Q: What are the two sequences?

A: The target is the H/ACA RNA-protein complex protein Gar1 from a Thermoprotei archaeon: MFVPSSYLPLFAVTLCVLHGVVRRLGKVLHVTRTKRLLVKVENMPRLYDEVYDENLKPVGKVYDILGPVSSPYASIEIDNNIPPEKFVGKVLYLMLREKRRGGRRRKK

The starting design is a 90-residue minibinder: QEESEFYFFRRRSSRTRKGRLILRVFSRNPPFSESVIRAVSRGLRGLFPSRRAVREALREAREAMRRGLSAEEAGAVFFEALDDALRAAQ

Computed backbone of the complex, before any changes:
């Protein structure tokens, strides 16, 4: 379960990280020729995890995970109505699910 | 180069045995030497449409390095571009 980003202004992202609601995916390094975002991973995602911007608005999904085992990268497919270049240098986020119990996910 | 670096991997490309093997072969060597480019071309002949796709991926990686990305990060750019070429050929 995630909270719609319209309720989370910039300082609220910091509080949500501190309270374990969201986790940093990582910083966007590059826009590929196919208009995906290449991210240096800070916290390992799963394929197709939904990805959010710094205002916690959904922007796309994890497309692929690549690179060295010790330093992974993620390729993010974003909505085609969003100019991908605006994200270079920005941090993207993952939503943590509600403790992952009962048919959803196990606790972290 | 880092001795602690083990291998590049691609989650999607790793679904095939050939894709997994090829990605593991390249994970120890950043794709910026002529010999690595030639090895990629020979090892992936049936998977890549042309040496042009490899050259374009290399150009994209060099542009990334010019913008300040490390050689490793540019390697990730290179392999992402090759994966796109593999998928377009399928």
């Amino acid at each position: 379960m995630f909270v719609p980003s319209s309720y989370l202004p910039l300082f609220a992202v910091t509080l949500c990280v501190l309270h374990g609601v969201v986790r940093r995916l990582g910083k966007v390094l590059h826009v590929t020729r196919t208009k995906r975002l290449l991210v240096k991973v800070e916290n390992m995602p799963r394929l197709y995890d939904e990805v959010y911007d710094e205002n916690l608005k959904p922007v796309g999904k994890v497309y692929d995970i690549l690179g060295p085992v010790s330093s992974p990268y993620a390729s993010i497919e974003i909505d085609n109505n969003i100019p991908p270049e605006k994200f270079v240098g920005k941090v993207l986020y993952l939503m943590l699910r509600e403790k992952r119990r009962g048919g959803r996910r196990r606790k972290k | 180069q880092e001795e602690s670096e083990f291998y590049f991997f691609r989650r999607r490309s790793s679904r095939t045995r050939k894709g997994r093997l090829i990605l593991r072969v390249f994970s120890r060597n950043p794709p910026f030497s002529e010999s690595v480019i030639r090895a990629v071309s020979r090892g992936l002949r049936g998977l890549f449409p042309s040496r042009r796709a490899v050259r374009e991926a290399l150009r994209e990686a060099r542009e990334a390095m010019r913008r300040g990305l490390s050689a490793e990060e540019a390697g990730a750019v290179f392999f992402e571009a090759l994966d796109d070429a593999l998928r377009a050929a399928q």

Q: Where do they meet?

A: The target offers strands bearing Leu38, Leu66 and Tyr73, with loops around Arg33 and Pro68. An early binder loop runs along target residues 63 to 69, while binder helices 3 and 4 cover the neighbouring surface. All structures and binding outcomes here are computed, not measured. Each round is compared with the parent, the best design so far.

Q: Round 1 is V77I. The binder's Val77, in helix 4, rests against target His30 and Leu38. Is this a predicted downgrade?

A: Yes. Ile77 reaches the same residues, so its extra carbon finds no new partner. The contacts don't explain the loss.

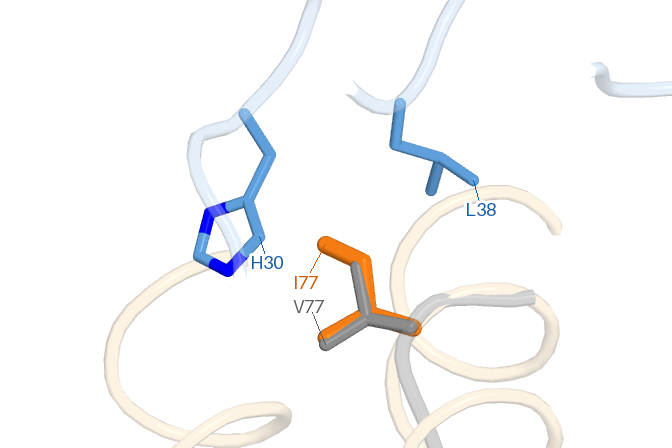
V77I beside target His30 and Leu38, with the old side chain gray, the new one orange and target residues blue. Throughout, dashed lines are the polar contacts of just the one model drawn; the text goes by what most predictions agree on, which may be fewer bonds.

Q: Round 2 is E3P/Y7L, in the early loop. Glu3 has no lasting contact, while Tyr7 makes a backbone hydrogen bond with target Val69. Is the variant predicted to bind less well than the parent?

A: Yes. Pro3 stays free. Leu7 lies against target Leu66 and Val69, but its backbone bonds to Gly67 instead, and binder Arg12 loses contacts. The loop's pairing may have slipped, though neither edit is isolated.

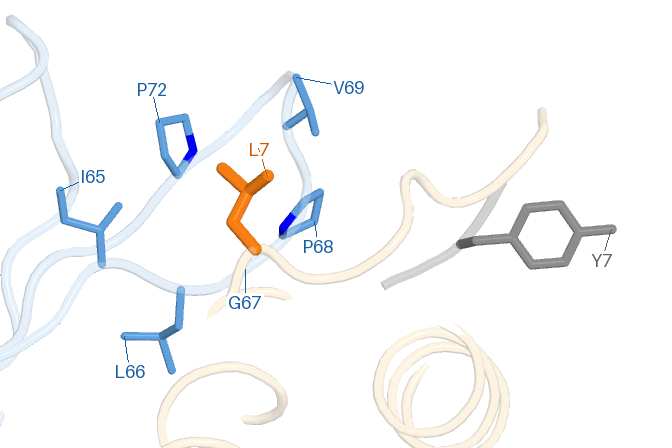
Y7L near target Leu66, Gly67 and Val69, with the old binder superposed on the new pose.

Q: Round 3 is E73P. The binder's Glu73, early in helix 4, touches target Leu29 and Tyr73 and forms a salt bridge with Lys40. How does the variant stack up?

A: Far behind in the prediction, with no reliable placement on the target. Proline cannot make that salt bridge, which this parent may depend on.

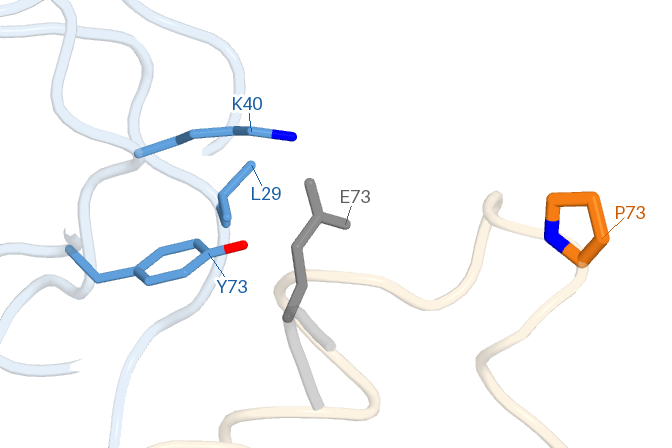
E73P near target Leu29, Lys40 and Tyr73, with the variant superposed on the earlier design's pose.

Q: Round 4, R59E/E73P, adds a charge reversal at helix 3's Arg59, which has no stable target partner. Should it count as a downgrade?

A: Yes, a large predicted one, and again the binding mode is uncertain. E73P alone does as much, so we learn only that Glu59 doesn't rescue it.

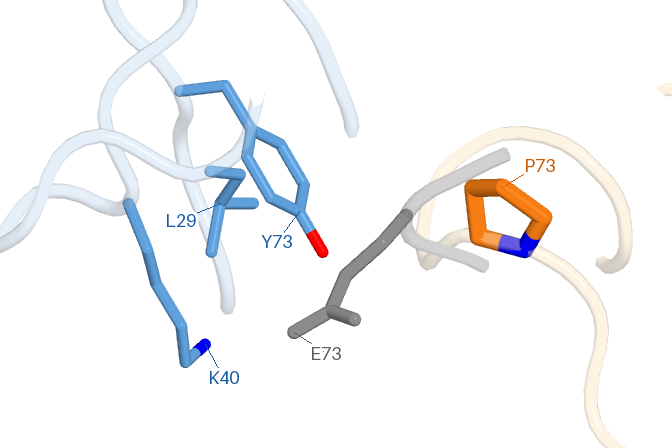
E73P with target Leu29, Lys40 and Tyr73.

Q: Round 5 is E72V. Glu72, in helix 4, lies against target Pro68 and Tyr73 and hydrogen-bonds to that tyrosine. Is it expected to bind less well?

A: Yes, much less well, and no dependable complex emerges. Valine's short, nonpolar side chain cannot accept the hydrogen bond, which probably helps seat the helix.

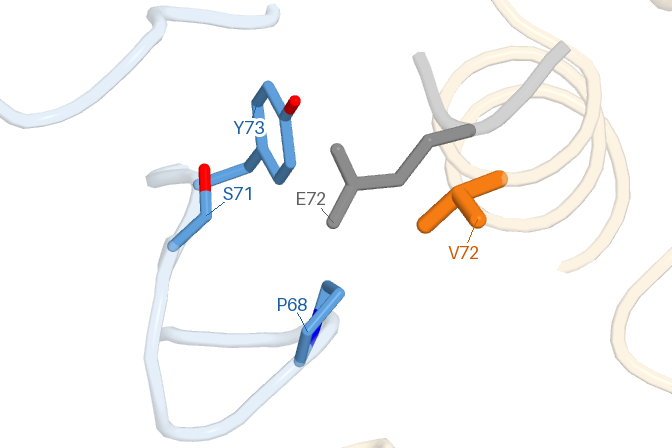
E72V with target Pro68, Ser71 and Tyr73.

Q: Round 6 is F8T. The binder's Phe8 covers target Gly67 and Pro68. How does it compare with the parent?

A: Its predicted binding falls behind. Thr8 only grazes target Ile65, and binder Arg11 and Arg12 lose contacts. A broad ring probably suits the exposed glycine-proline surface better than a small polar group.

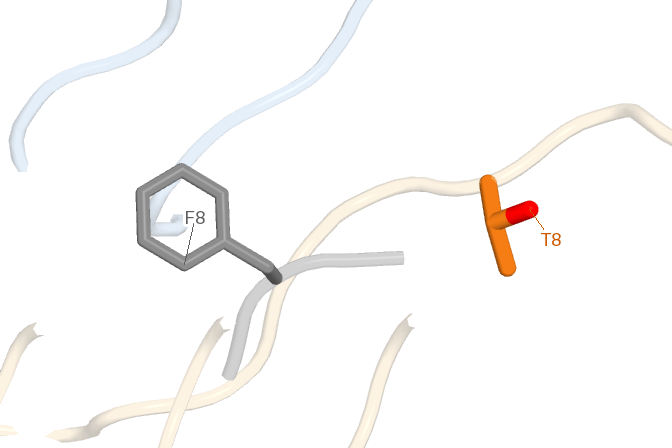
F8T, with the old binder superposed on the new pose and no target residue near enough to draw.

Q: Round 7, E73D/V77A, shortens both the glutamate paired with target Lys40 and the valine against His30 and Leu38. Is that a downgrade?

A: Yes, as modelled. Asp73 keeps the salt bridge and adds a hydrogen bond to target Tyr73, but Ala77 scarcely reaches His30 and Leu38. Lost packing is a plausible cause, though the edits aren't separated.

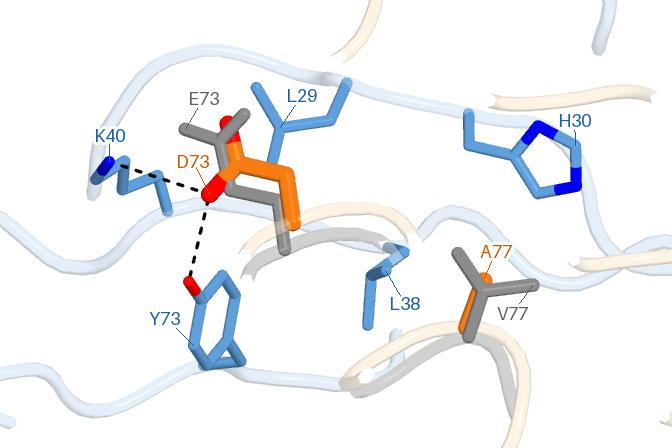
E73D/V77A with target Leu29, His30, Leu38, Lys40 and Tyr73.

Q: Round 8 is E56Y. Glu56, in helix 3, lies alongside target Arg33 in a salt bridge. Is the variant expected to bind less well?

A: Yes, its predicted binding is far weaker, and the binder's position becomes unclear. Tyrosine can stack with arginine, but this spot seems to need the negative charge.

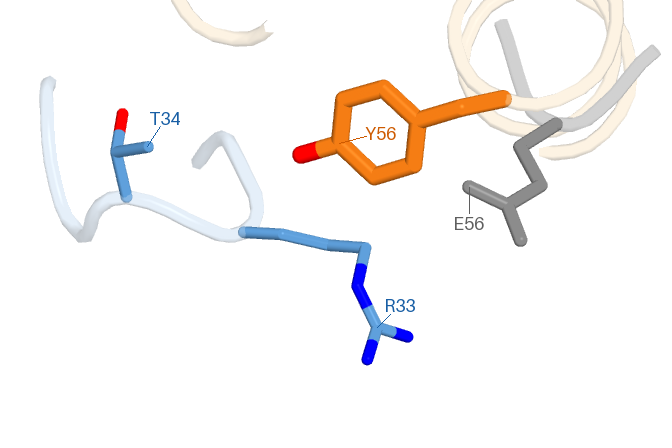
E56Y with target Arg33 and Thr34.

Q: Round 9 is R12E/E73V. The loop's Arg12 touches and hydrogen-bonds to target Tyr48, Tyr63 and Asp64, while Glu73 pairs with Lys40. Where does this variant stand?

A: Far behind in predicted binding, without a trustworthy pose. Glu12 would put a negative charge near target Asp64, and Val73 cannot bridge to Lys40. Either could be responsible.

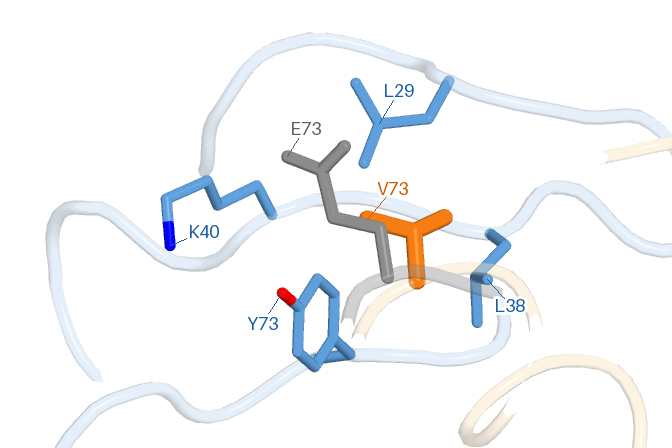
E73V with target Leu29, Leu38, Lys40 and Tyr73.

Q: Round 10 is A76V/V77I, in helix 4. Ala76 touches only target Tyr73, and Val77 meets His30 and Leu38. Is this a downgrade?

A: No, a large predicted upgrade, and it becomes the parent. Val76 reaches target Leu38 and Leu66 as well as Tyr73, apparently filling a hydrophobic space that alanine leaves open. Ile77 keeps the same partners. Since V77I alone ranks worse, the gain points to Val76, by itself or in cooperation with Ile77.

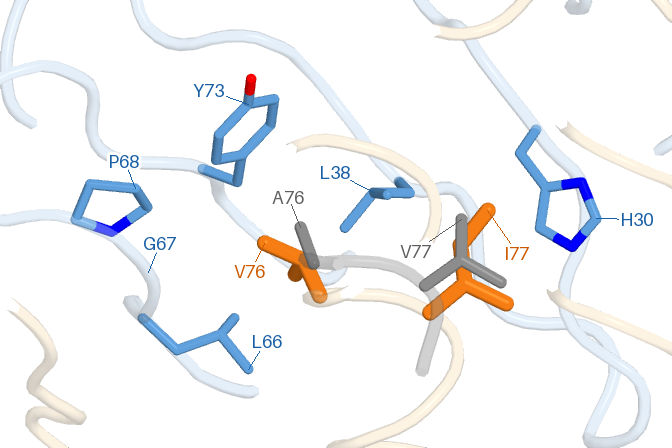
A76V/V77I with target His30, Leu38, Leu66 and Tyr73.

Q: Round 11 is F8L/E72K. Phe8 and Glu72 both touch target Pro68; Phe8 also covers Gly67, and Glu72 now hydrogen-bonds to Ser71 and Tyr73. Is the predicted binding weaker than the parent's?

A: Yes. Lys72 still touches Pro68 but loses the hydrogen bonds. Leu8 moves to target Asp64 and Leu66, and the loop's backbone pairing slides out of register. Both changes could contribute.

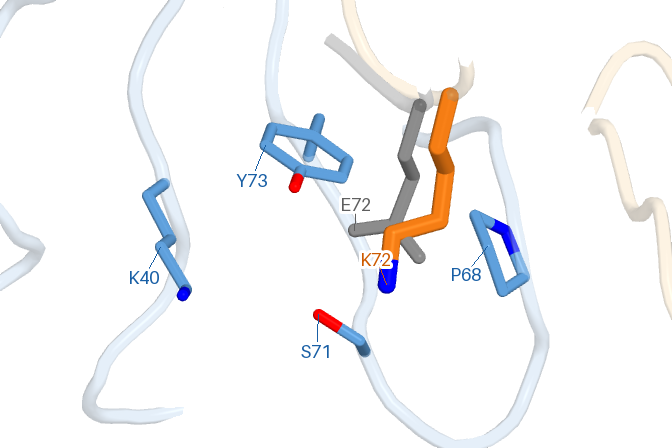
E72K with target Lys40, Pro68, Ser71 and Tyr73.

Q: Round 12 is F6M/R11L, in the loop. Phe6 has no regular partner. Arg11 lies against target Leu47 and Ile65, its backbone bonding to Asp64 and Ile65. How does this stack up?

A: Behind the parent, by prediction. Met6 just brushes target Val69. Leu11 keeps the packing and the bond to Ile65, but not the one to Asp64. That loss may matter, though Met6 cannot be ruled out.

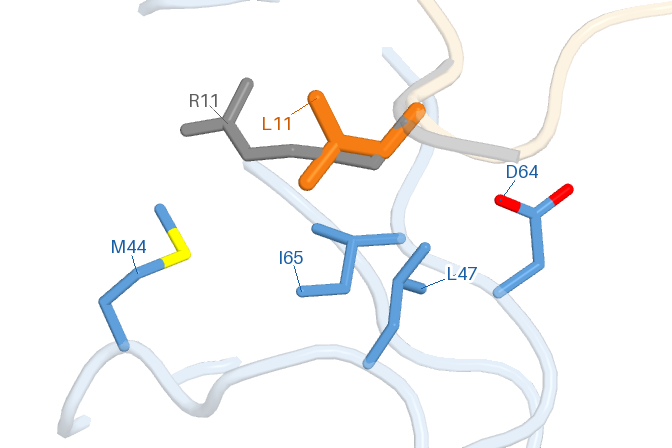
R11L with target Met44, Leu47, Asp64 and Ile65.

Q: Round 13 is R67F. The binder's Arg67, in helix 3, hydrogen-bonds to target His30 and the backbone of Leu29. Should this be considered a downgrade?

A: Yes, a predicted one. Phe67 makes only glancing contact with His30, and the early loop loses backbone bonds too. This edge of the site probably prefers a long hydrogen-bond donor to a nonpolar ring.

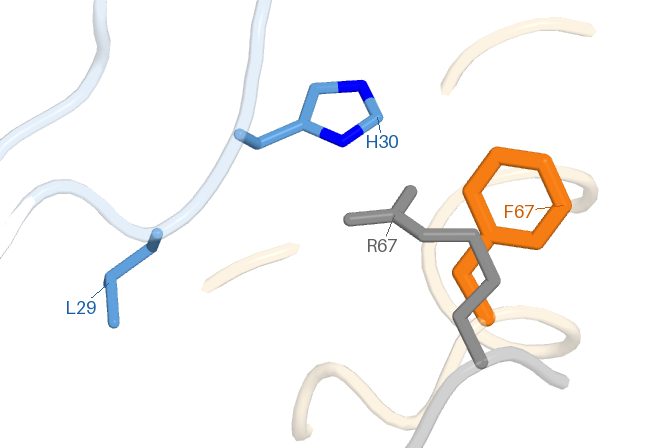
R67F with target Leu29 and His30.

Q: Round 14 is Y7I/R51A. Tyr7 has its backbone bond with target Val69, while Arg51, in helix 3, has no persistent contact. Would this variant be expected to bind less well?

A: Yes. Ala51 stays clear of the target, and Ile7 only skims Gly67, Pro68 and Val69. The bond to Val69 goes, as does binder Phe9's bond with Gly67. That suggests a disturbed loop, though R51A could contribute indirectly.

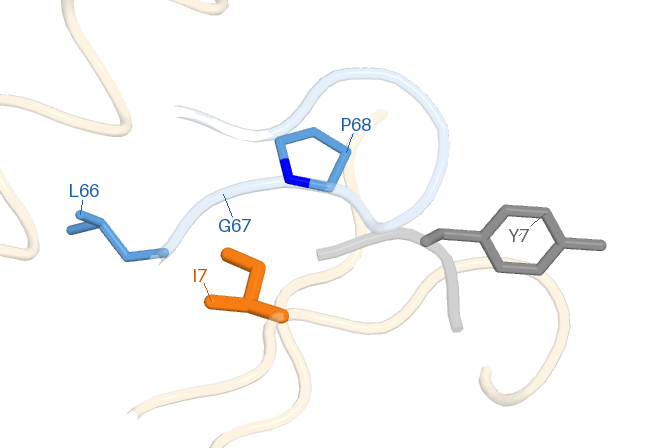
Y7I near target Leu66, Gly67 and Pro68, with the old binder superposed on the new pose.

Q: Round 15 is R12Q/I77F. Arg12 touches and hydrogen-bonds to target Tyr63 and Asp64, and Ile77 sits against His30 and Leu38. How does it compare?

A: It is predicted far behind, with no convincing docked arrangement. Glutamine removes a positive charge near target Asp64, and phenylalanine may crowd Leu38. Their effects can't be separated.

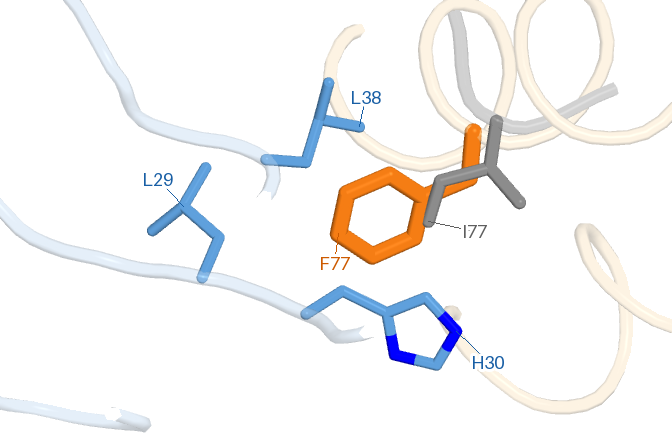
I77F with target Leu29, His30 and Leu38.

Q: Round 16 is Y7F, removing the hydroxyl from the residue whose backbone pairs with target Val69. Is it a downgrade?

A: Yes, a large one in the prediction. Phe7 settles on target Gly67 and Pro68, and the backbone bonds to Val69 and Gly67 disappear. Tyrosine seems to favor the original loop arrangement, but the contacts don't reveal what its hydroxyl does.

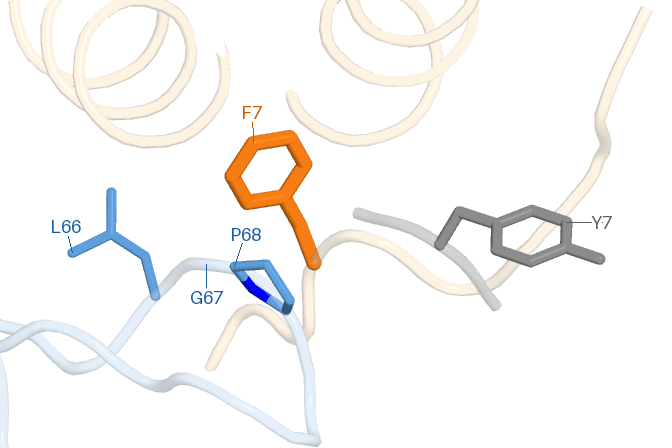
Y7F near target Leu66, Gly67 and Pro68, with the old binder superposed on the new pose.

Q: Round 17 is F8D/D84W. Phe8 covers target Gly67 and Pro68. Asp84, in helix 4, hydrogen-bonds to Thr34 and forms a salt bridge with Arg36. Is it expected to bind less well?

A: Yes, far less well. The binder shifts, Asp8 finds no lasting partner, and Trp84 merely leans on Thr34. Losing the ring's packing and losing the acid's polar bonds may both hurt.

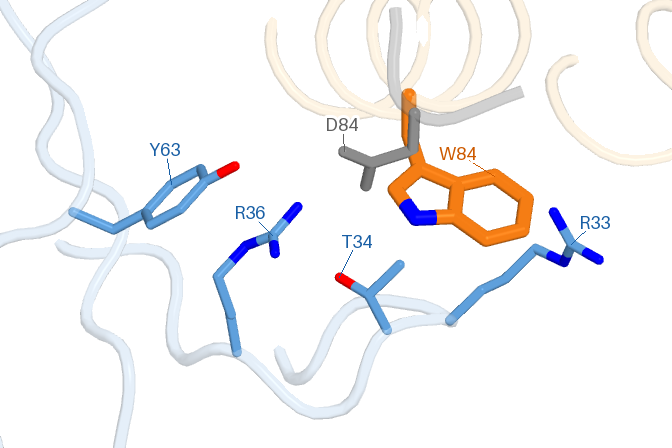
D84W with target Arg33, Thr34, Arg36 and Tyr63.

Q: Round 18 applies E73P to the current parent, where Glu73 touches target Leu29 and Tyr73 but has no salt bridge with Lys40. How does it stack up?

A: Ahead in predicted binding, so it is kept. Pro73 rests against target Tyr73, and binder Leu69 regains contact with Leu29. Proline often fits near a helix's start, and with the salt bridge already gone and Val76 in place, it probably costs less than in round 3.

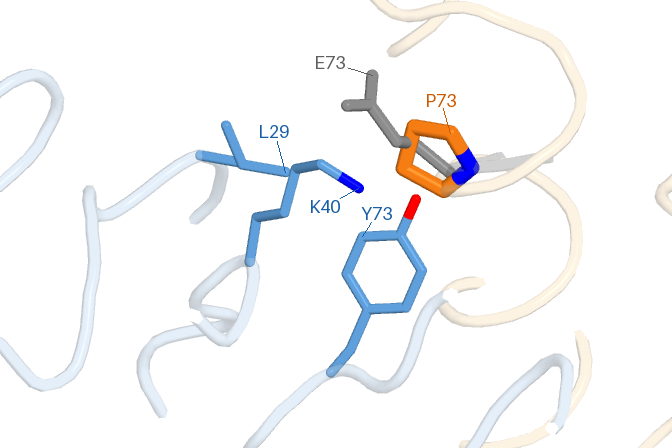
E73P beside target Leu29, Lys40 and Tyr73.

Q: Which design is best overall?

A: E73P/A76V/V77I, which has a confidently modelled interface and is predicted to bind far better than the start: QEESEFYFFRRRSSRTRKGRLILRVFSRNPPFSESVIRAVSRGLRGLFPSRRAVREALREAREAMRRGLSAEPAGVIFFEALDDALRAAQ

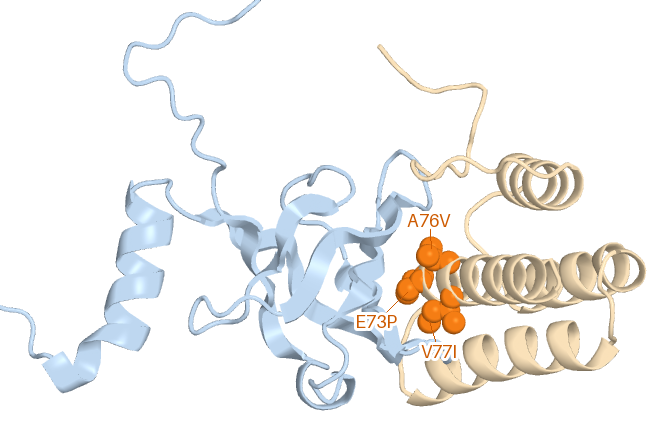
The final complex, with the target pale blue, the binder pale orange and side chains that differ from the start as orange spheres.

Q: What does this target want from a binder?

A: The predictions favor a hydrophobic centre on helix 4, with Val76 against target Leu38, Leu66 and Tyr73, and Ile77 beside it. Variants with alanine or phenylalanine at 77 fare worse, though both carry another edit. Proline at 73 helps only once Val76 and Ile77 are present.

Around that centre, they favor polar partners: binder Glu56 for target Arg33, Arg67 for His30, and Glu72 for Ser71 and Tyr73. Nonpolar replacements at these positions are best avoided. Binder Glu60 facing His30, and Glu80 and Asp84 facing Arg36, also persist, though none is tested alone.

Finally, they favor a loop paired with the target's backbone at Ile65, Gly67 and Val69, with binder Tyr7, Phe8 and Phe9 followed by arginines at 10 to 12 near target Asp64. Avoid small polar residues at 8 and substitutions that disturb this pairing, even one as modest as Y7F.